# Side-chain swaps in a minibinder against a cyanobacterial KTSC domain protein

The target is a KTSC domain-containing protein from Cyanophyceae, with the sequence: MIYEAALVNSTAIRLIGYSVVTNTLRVIFRSGSGYDYSNVPVEVFEELLAAESIGTYFQLIRATYQFERLSRVAAQDFLFSAIAQAEFTRLQIEVAA

The starting design is a 77-residue minibinder: SIEEIFLKLVNLLAIVLSLDIEEDEENLAKIKKIIYGIVKVEGEKEGKSEEEIEEETEFVFEIFKRNLKKFKKEAKQ

A model of the two together, with the target as the first chain:
């Protein structure tokens, strides 16, 4: 299962992930909680990332799609993995140059 | 904050992976002591009790172990 993930600059949301295989949007909040939203088209994910206010656009998603809450471990594991992948990519680029 | 701890743990993870350290009981205990030190420094800045520091250490150590297994599996393919 492959998630495309983006660490975002939002007051409430820290990380947005998306799986094109399952059409699942994953959101991790700065509070540490996380949710999976079902049957979200990839275009909606792309629009969310491009929105002037990610938090405002997300309210439409929250109102539209069914969701399940992640366990604390699952949410924080996903966040840790995203930070690790971003940092390893940055370090590998620096070393390769 | 927990994100500041996570960034430091990611750096530790890179070192552990690069040294190909075995996940035996002794090595995990040494890693946990390092993680405790990181959590303690950050926790004392925020006024956390020793109990809170210990609880947070257990939680982030579990996250660290999960990701150590994950990234080792990916490296070995």

The site lies mainly on a helical stretch of the target from Arg72 to Phe88. Leu79, Phe80, Ile83, Ala84 and Phe88 form a nonpolar surface, bordered by polar residues such as Arg72, Gln76 and Asp77. The target's Arg14, on a strand, and Arg30, in a loop, lie nearby. The binder meets this site with its first and third helices. All structures and binding effects described here are computed, not measured.

## Glu44Lys

The first swap reverses the charge of Glu44, a residue in the binder's second helix with no lasting target contact. For the Glu44Lys variant, predicted affinity holds roughly steady. Lysine also stays clear of the target, which probably explains the indifference, and the starting design is retained.

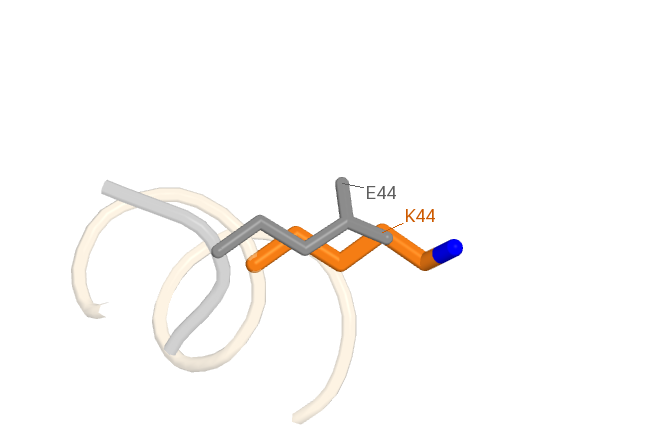
Glu44Lys, with the old side chain in gray and the new in orange; target residues, blue in these close-ups, are too distant to appear. These views use one predicted model apiece and draw its polar contacts as dashes; the text follows the consensus of the predictions, so the two can differ.

## Phe6Leu and Ala14Phe

In the binder's first helix, Phe6 lies against the target's Gln76, Leu79, Phe80 and Ile83, while Ala14 touches its Phe88. Changing them to leucine and phenylalanine, respectively, probably leaves the binder holding much less tightly, by prediction. Leu6 keeps only Leu79 and Phe80. Phe14 spreads over the target's Ala84, Glu87, Phe88 and Leu91, but the binder's Val10, Leu13 and Leu17 all lose Phe88. The new ring may crowd out its neighbours, although either swap could be responsible.

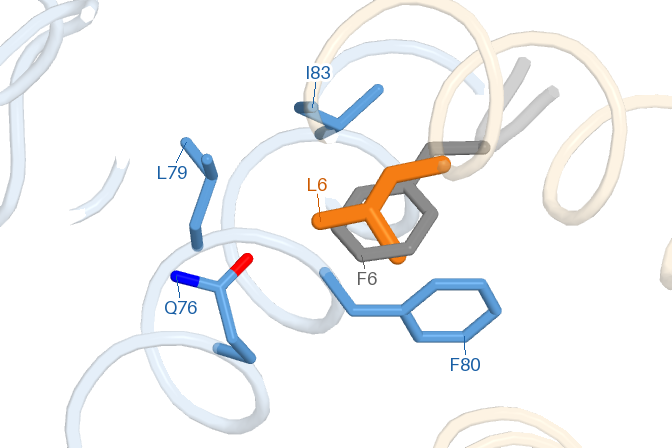
Phe6Leu beside the target's Gln76, Leu79, Phe80 and Ile83.

## Ile2Leu and Val60Gln

The binder's Ile2, in the first helix, only grazes the target's Gln76, and Val60, in the third, has no persistent contact. Carrying Ile2Leu and Val60Gln, the modelled complex appears more stable than the starting one. Leu2 now rests against Gln76 and Gln60 hydrogen-bonds to it. Salt bridges also form from the binder's Glu3 to the target's Arg30, and from its Glu56 to Arg72. Engaging Gln76 with both helices plausibly helps, though the credit cannot be divided. Both swaps are carried forward.

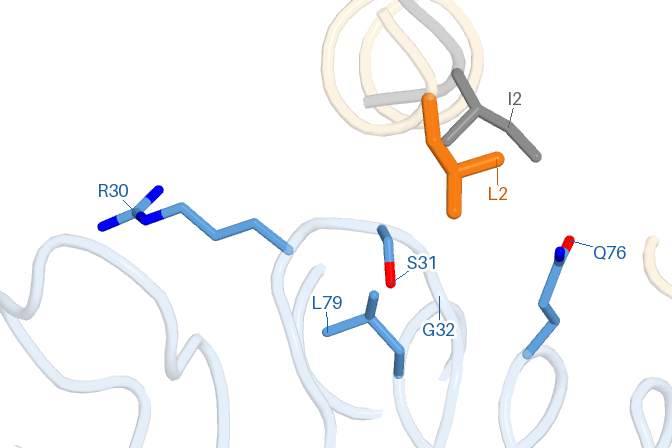
Ile2Leu with the target's Arg30, Ser31, Gly32, Gln76 and Leu79.

## Val10Ile

Val10, in the binder's first helix, sits among the target's Phe80, Ile83, Ala84, Glu87 and Phe88. With Val10Ile in place, predicted binding is stronger than for the best design so far. Isoleucine touches the same residues, so its extra carbon probably fills this largely nonpolar hollow more completely. Nearby, the target's Ile83 loses contact with the binder's Phe6 and gains it with Glu3. Ile10 joins Leu2 and Gln60 in the best design so far.

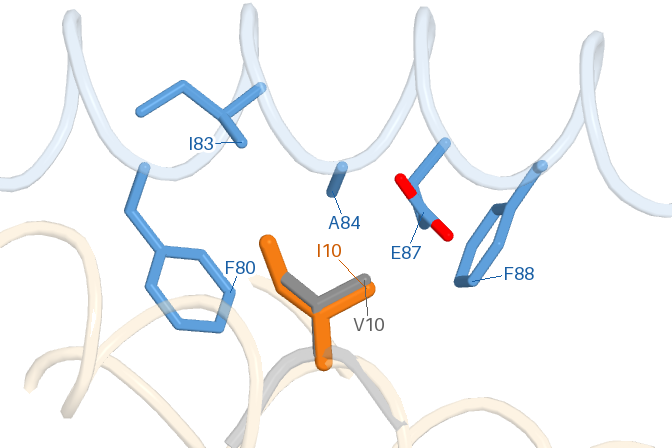
Val10Ile among the target's Phe80, Ile83, Ala84, Glu87 and Phe88.

## Phe6Met

The binder's Phe6, now touching the target's Gln76, Leu79 and Phe80, is swapped for methionine. The resulting complex is predicted to hold together far less tightly than the best design so far. Met6 loses Gln76, as does the hydrogen bond from the binder's Gln60, and Glu3 parts from the target's Arg30 and Ile83. In these surroundings, a flexible chain may support the neighbouring contacts less well than a broad, rigid ring.

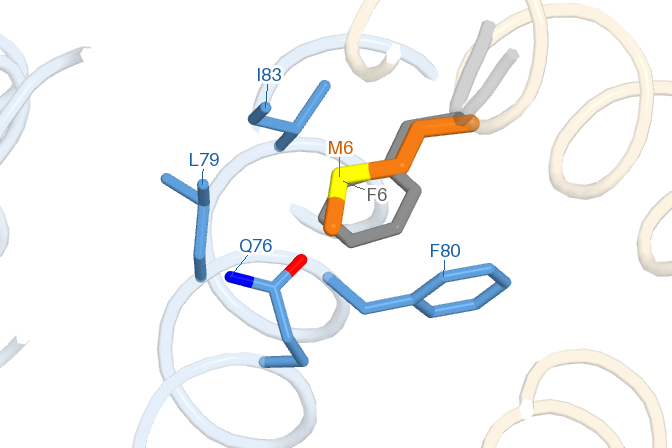
Phe6Met with the target's Gln76, Leu79, Phe80 and Ile83.

## Phe6Met and Leu7Lys

The same replacement of the Phe6 ring is paired with lysine at the binder's Leu7, which lightly brushes the target's Ile83 and Glu87. For this variant, computed affinity declines sharply. Lys7 finds no stable partner, even with Glu87 nearby, and Met6 again misses Gln76. Phe6Met alone gives a similar result, so the lysine need not be to blame.

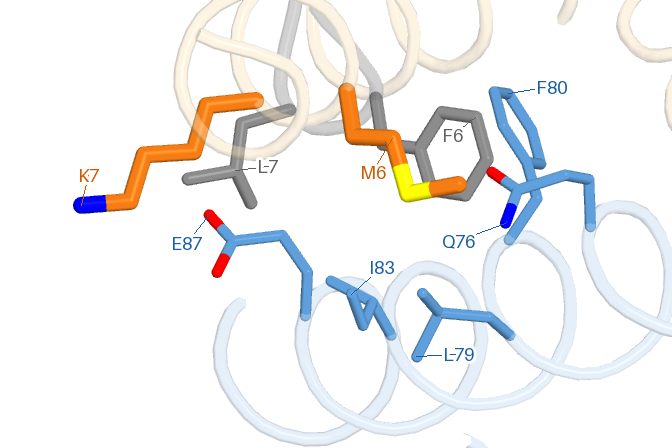
Phe6Met and Leu7Lys near the target's Gln76, Leu79, Phe80, Ile83 and Glu87.

## Leu13Asn

Leu13, in the binder's first helix, contacts the rings of the target's Phe80 and Phe88. Leu13Asn is expected to leave the binder gripping the target far less tightly. The variant cannot be placed reliably on the target, so its contacts are unknown. A likely reason is that a polar amide, with no hydrogen-bond partner on these rings, poorly replaces a buried leucine.

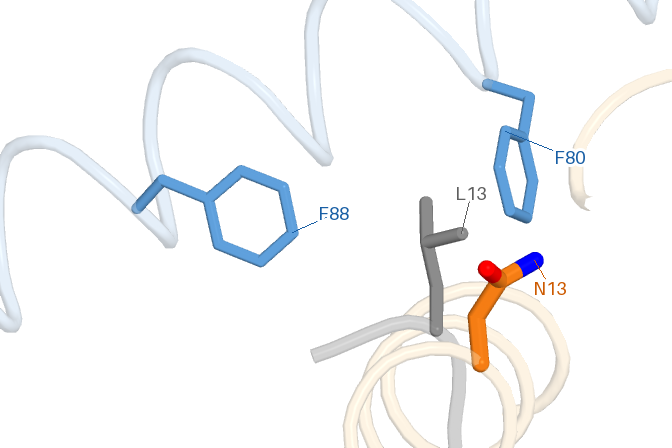
Leu13Asn with the target's Phe80 and Phe88.

## Phe6Ile

Here isoleucine replaces the binder's Phe6 at its place against the target's Gln76, Leu79 and Phe80. Carrying Phe6Ile, the predicted complex appears less stable than the best design so far. Ile6 keeps Leu79 and Phe80 and reaches Ile83, but loses Gln76. Hydrogen bonds from the binder's Gln60 to Gln76 and from its Asn67 to Ser81 also disappear. The added contact with Ile83 may explain why the penalty is milder than for methionine alone.

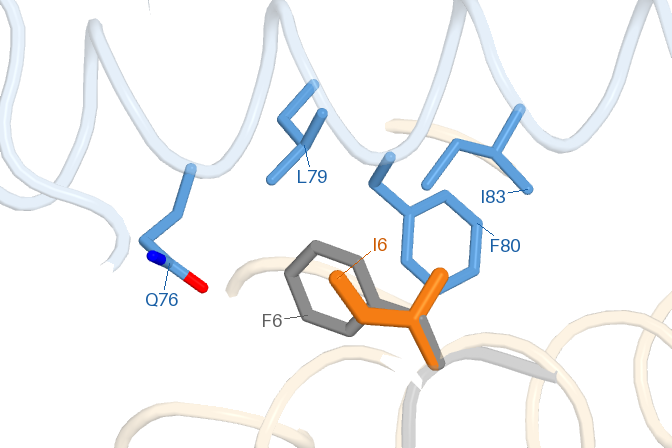
Phe6Ile against the target's Gln76, Leu79, Phe80 and Ile83.

## Phe6Met and Phe59Val

Two binder rings that share the target's Gln76 change together: Phe6, and Phe59 of the third helix, which also covers Arg72 and Val73. With Phe6Met and Phe59Val in place, predicted binding is about the same as for the best design so far. Met6 retains Gln76, Leu79 and Phe80, whereas Val59 touches only Arg72. The binder's Glu55 takes over the Arg72 salt bridge from Glu56.

The smaller residue at 59 may let the helices settle in a way that accommodates methionine, but the contacts do not establish this. Neither swap is adopted.

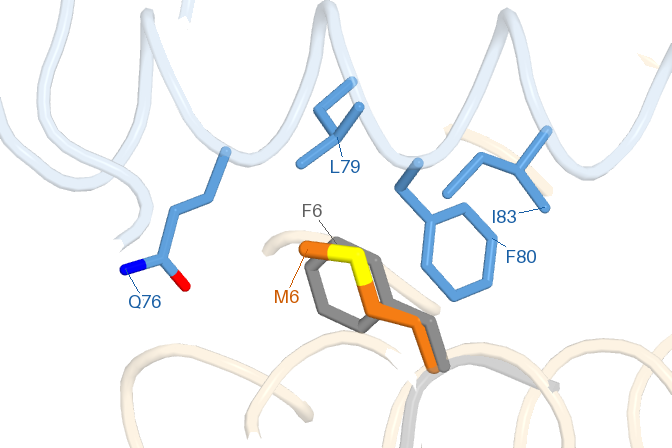
Phe6Met, from the design with Phe59Val, beside the target's Gln76, Leu79, Phe80 and Ile83.

## Phe6Met and Glu55Asp

Methionine at position 6 is next combined with a shortening of Glu55, a third-helix binder residue with no sustained target contact. The complex with this variant is predicted to be much weaker than the best design so far. Asp55 remains unengaged and Met6 loses the target's Gln76. The binder's Glu3 lets go of Arg30 and Ile83, and its Ile10 of Phe88. The pattern resembles Phe6Met alone, suggesting that aspartate offers no compensation.

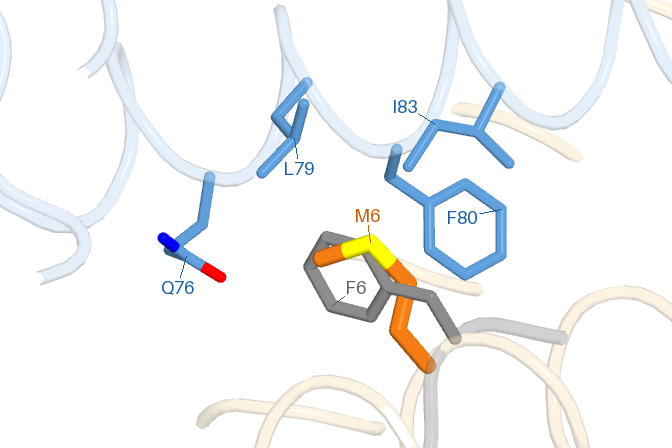
Phe6Met, from the design with Glu55Asp, beside the target's Gln76, Leu79, Phe80 and Ile83.

## Phe6Met and Ile63Val

Phe6Met now accompanies a trimming of the binder's Ile63, which spans the target's Val73, Gln76, Asp77 and Phe80 from the third helix. For this pair, modelled affinity falls steeply. Val63 keeps only Gln76 and Phe80. Met6 does touch Gln76 here, yet the binder's Gln60 loses its hydrogen bond and Glu3 its Arg30 salt bridge. Contact with Gln76 therefore seems insufficient to make methionine a substitute for the ring.

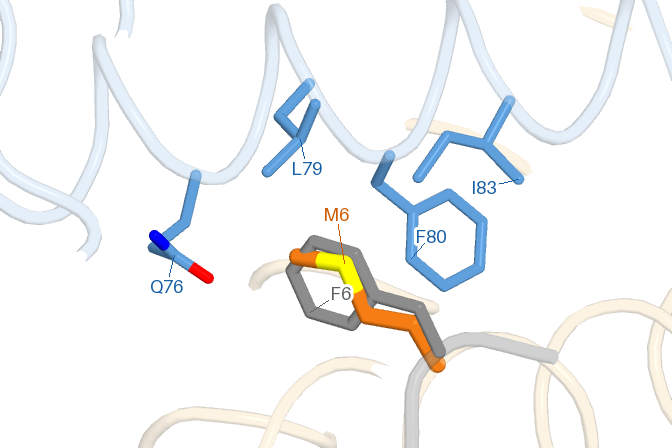
Phe6Met, from the design with Ile63Val, beside the target's Gln76, Leu79, Phe80 and Ile83.

## Ile10Ala and Phe59Met

The binder's Ile10 fills the hollow between the target's Phe80 and Phe88, and its Phe59 covers Arg72, Val73 and Gln76. Together, Ile10Ala and Phe59Met are predicted to loosen the binder's hold. Ala10 reaches only Ala84 and Glu87, and Met59 loses Gln76. An underfilled hollow would agree with the earlier gain from valine to isoleucine, but the swaps are not separated here.

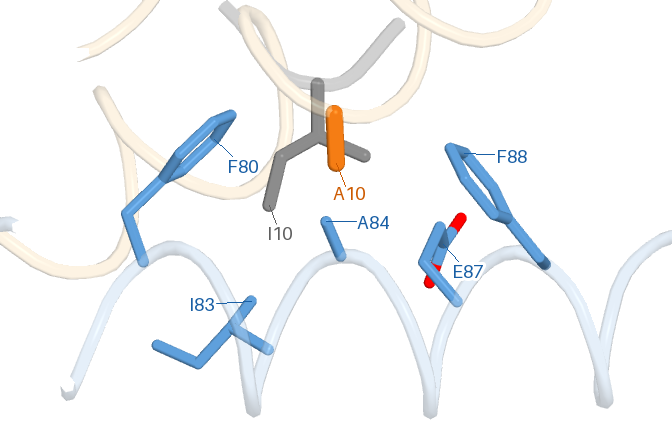
Ile10Ala among the target's Phe80, Ile83, Ala84, Glu87 and Phe88.

## Glu3Asp

Glu3, near the start of the binder's first helix, forms salt bridges with the target's Arg14 and Arg30 and touches Ile83. Carrying Glu3Asp, the computed complex appears less stable than the best design so far. Asp3 keeps only the Arg14 bridge. The charge is preserved, so the likely shortcoming is reach: aspartate seems too short to serve both arginines.

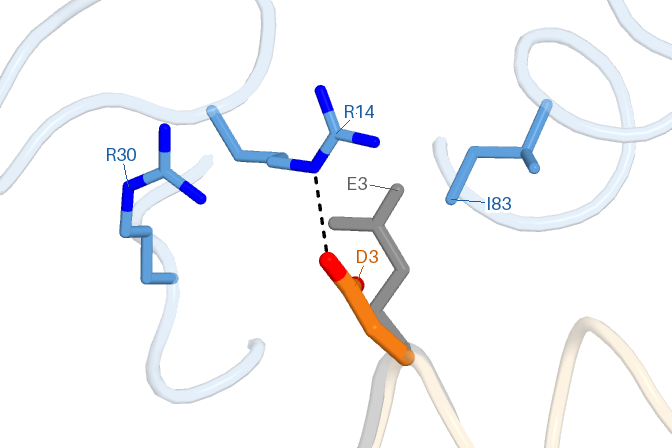
Glu3Asp with the target's Arg14, Arg30 and Ile83.

## Phe6Leu

Leucine, this time on its own, replaces the binder's Phe6 against the target's Gln76, Leu79 and Phe80. With Phe6Leu in place, predicted binding is far weaker than for the best design so far. Leu6 loses Gln76, and the hydrogen bonds made by the binder's Gln60 and Asn67 to Gln76 and Ser81 lapse. Nonpolar character alone seems inadequate here. This swap could also account for the earlier decline alongside Ala14Phe.

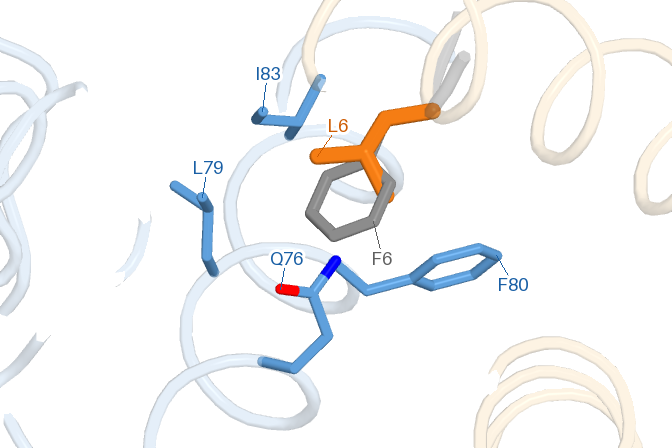
Phe6Leu on its own, with the target's Gln76, Leu79, Phe80 and Ile83.

## Glu3Trp

Tryptophan replaces the binder's Glu3, the partner of the target's Arg14, Arg30 and Ile83. The complex with the Glu3Trp variant is predicted to be far less tight than the best design so far. Trp3 leans on Arg14 and Ile83 but can form no salt bridge. Since aspartate, which keeps the charge, costs less, the arginines appear to favor an acidic partner over aromatic bulk.

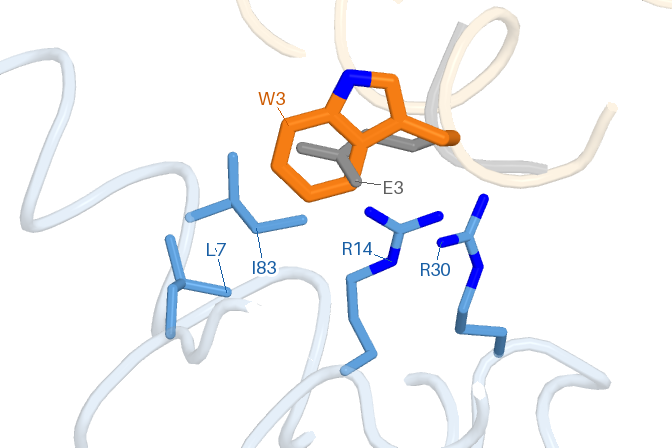
Glu3Trp with the target's Arg14, Arg30 and Ile83, and its Leu7.

## Glu56Asn and Ile63Val

In the binder's third helix, Glu56 pairs with the target's Arg72, and Ile63 contacts Val73, Gln76, Asp77 and Phe80. For the variant with Glu56Asn and Ile63Val, predicted affinity declines. Asn56 hydrogen-bonds to Arg72 while the binder's Glu55 supplies a replacement salt bridge, and Val63 retains only Phe80. The weaker pairing at 56, the reduced coverage at 63, or both may be responsible.

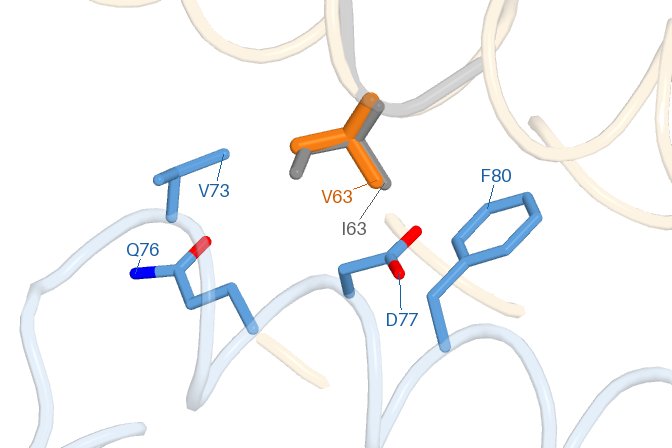
Ile63Val with the target's Val73, Gln76, Asp77 and Phe80.

## Glu56Leu

The binder's Glu56, salt-bridged to the target's Arg72, becomes leucine. This swap is expected to leave the binder holding the target less tightly. Leu56 makes only glancing contact with Arg72, and a salt bridge gained between the binder's Lys70 and the target's Asp77 does not appear to compensate. The lost charge pairing is the likely cause.

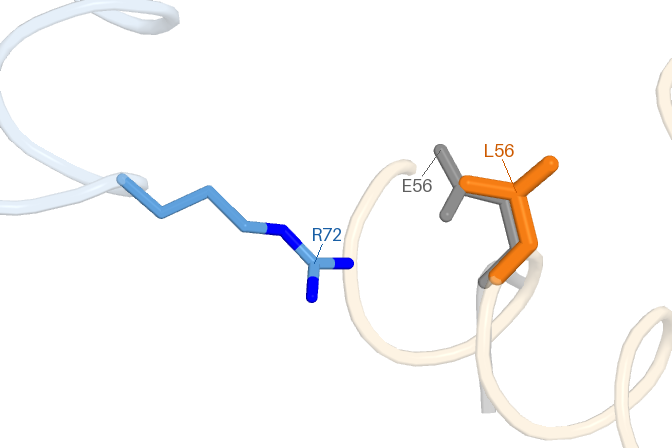
Glu56Leu beside the target's Arg72.

## The final design and what the target favors

The best design overall carries Ile2Leu, Val10Ile and Val60Gln. It is predicted to bind far better than the starting design, with a confidently modelled interface.

Its sequence is: SLEEIFLKLINLLAIVLSLDIEEDEENLAKIKKIIYGIVKVEGEKEGKSEEEIEEETEFQFEIFKRNLKKFKKEAKQ

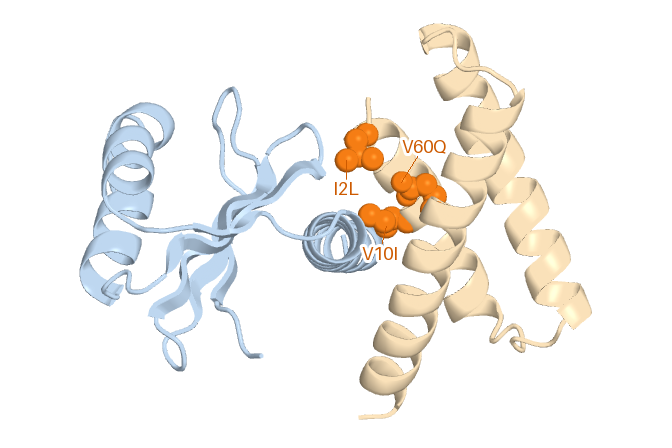
The final complex, with the target in pale blue, the binder in pale orange and the side chains that differ from the start as orange spheres.

The predictions favor a well-filled nonpolar core over the target's Phe80 and Phe88, with isoleucine at binder position 10 and leucine at 13. Leu9, Ala14, Leu17 and Phe71 complete this surface, though none is varied alone. Phenylalanine is preferred at binder position 6, where leucine, isoleucine and methionine all lower predicted binding, except when methionine accompanies Val59. Ile63 covers more of the target than valine, although its contribution is not isolated.

At the rim, the predictions favor glutamate at binder position 3 for the target's Arg14 and Arg30, and at 56 for Arg72. Leu2 and Gln60 together suit the target's Gln76. The changes they argue against are a polar residue at 13, a smaller side chain at 10, a shorter acid at 3, and loss of the negative charge at 3 or 56.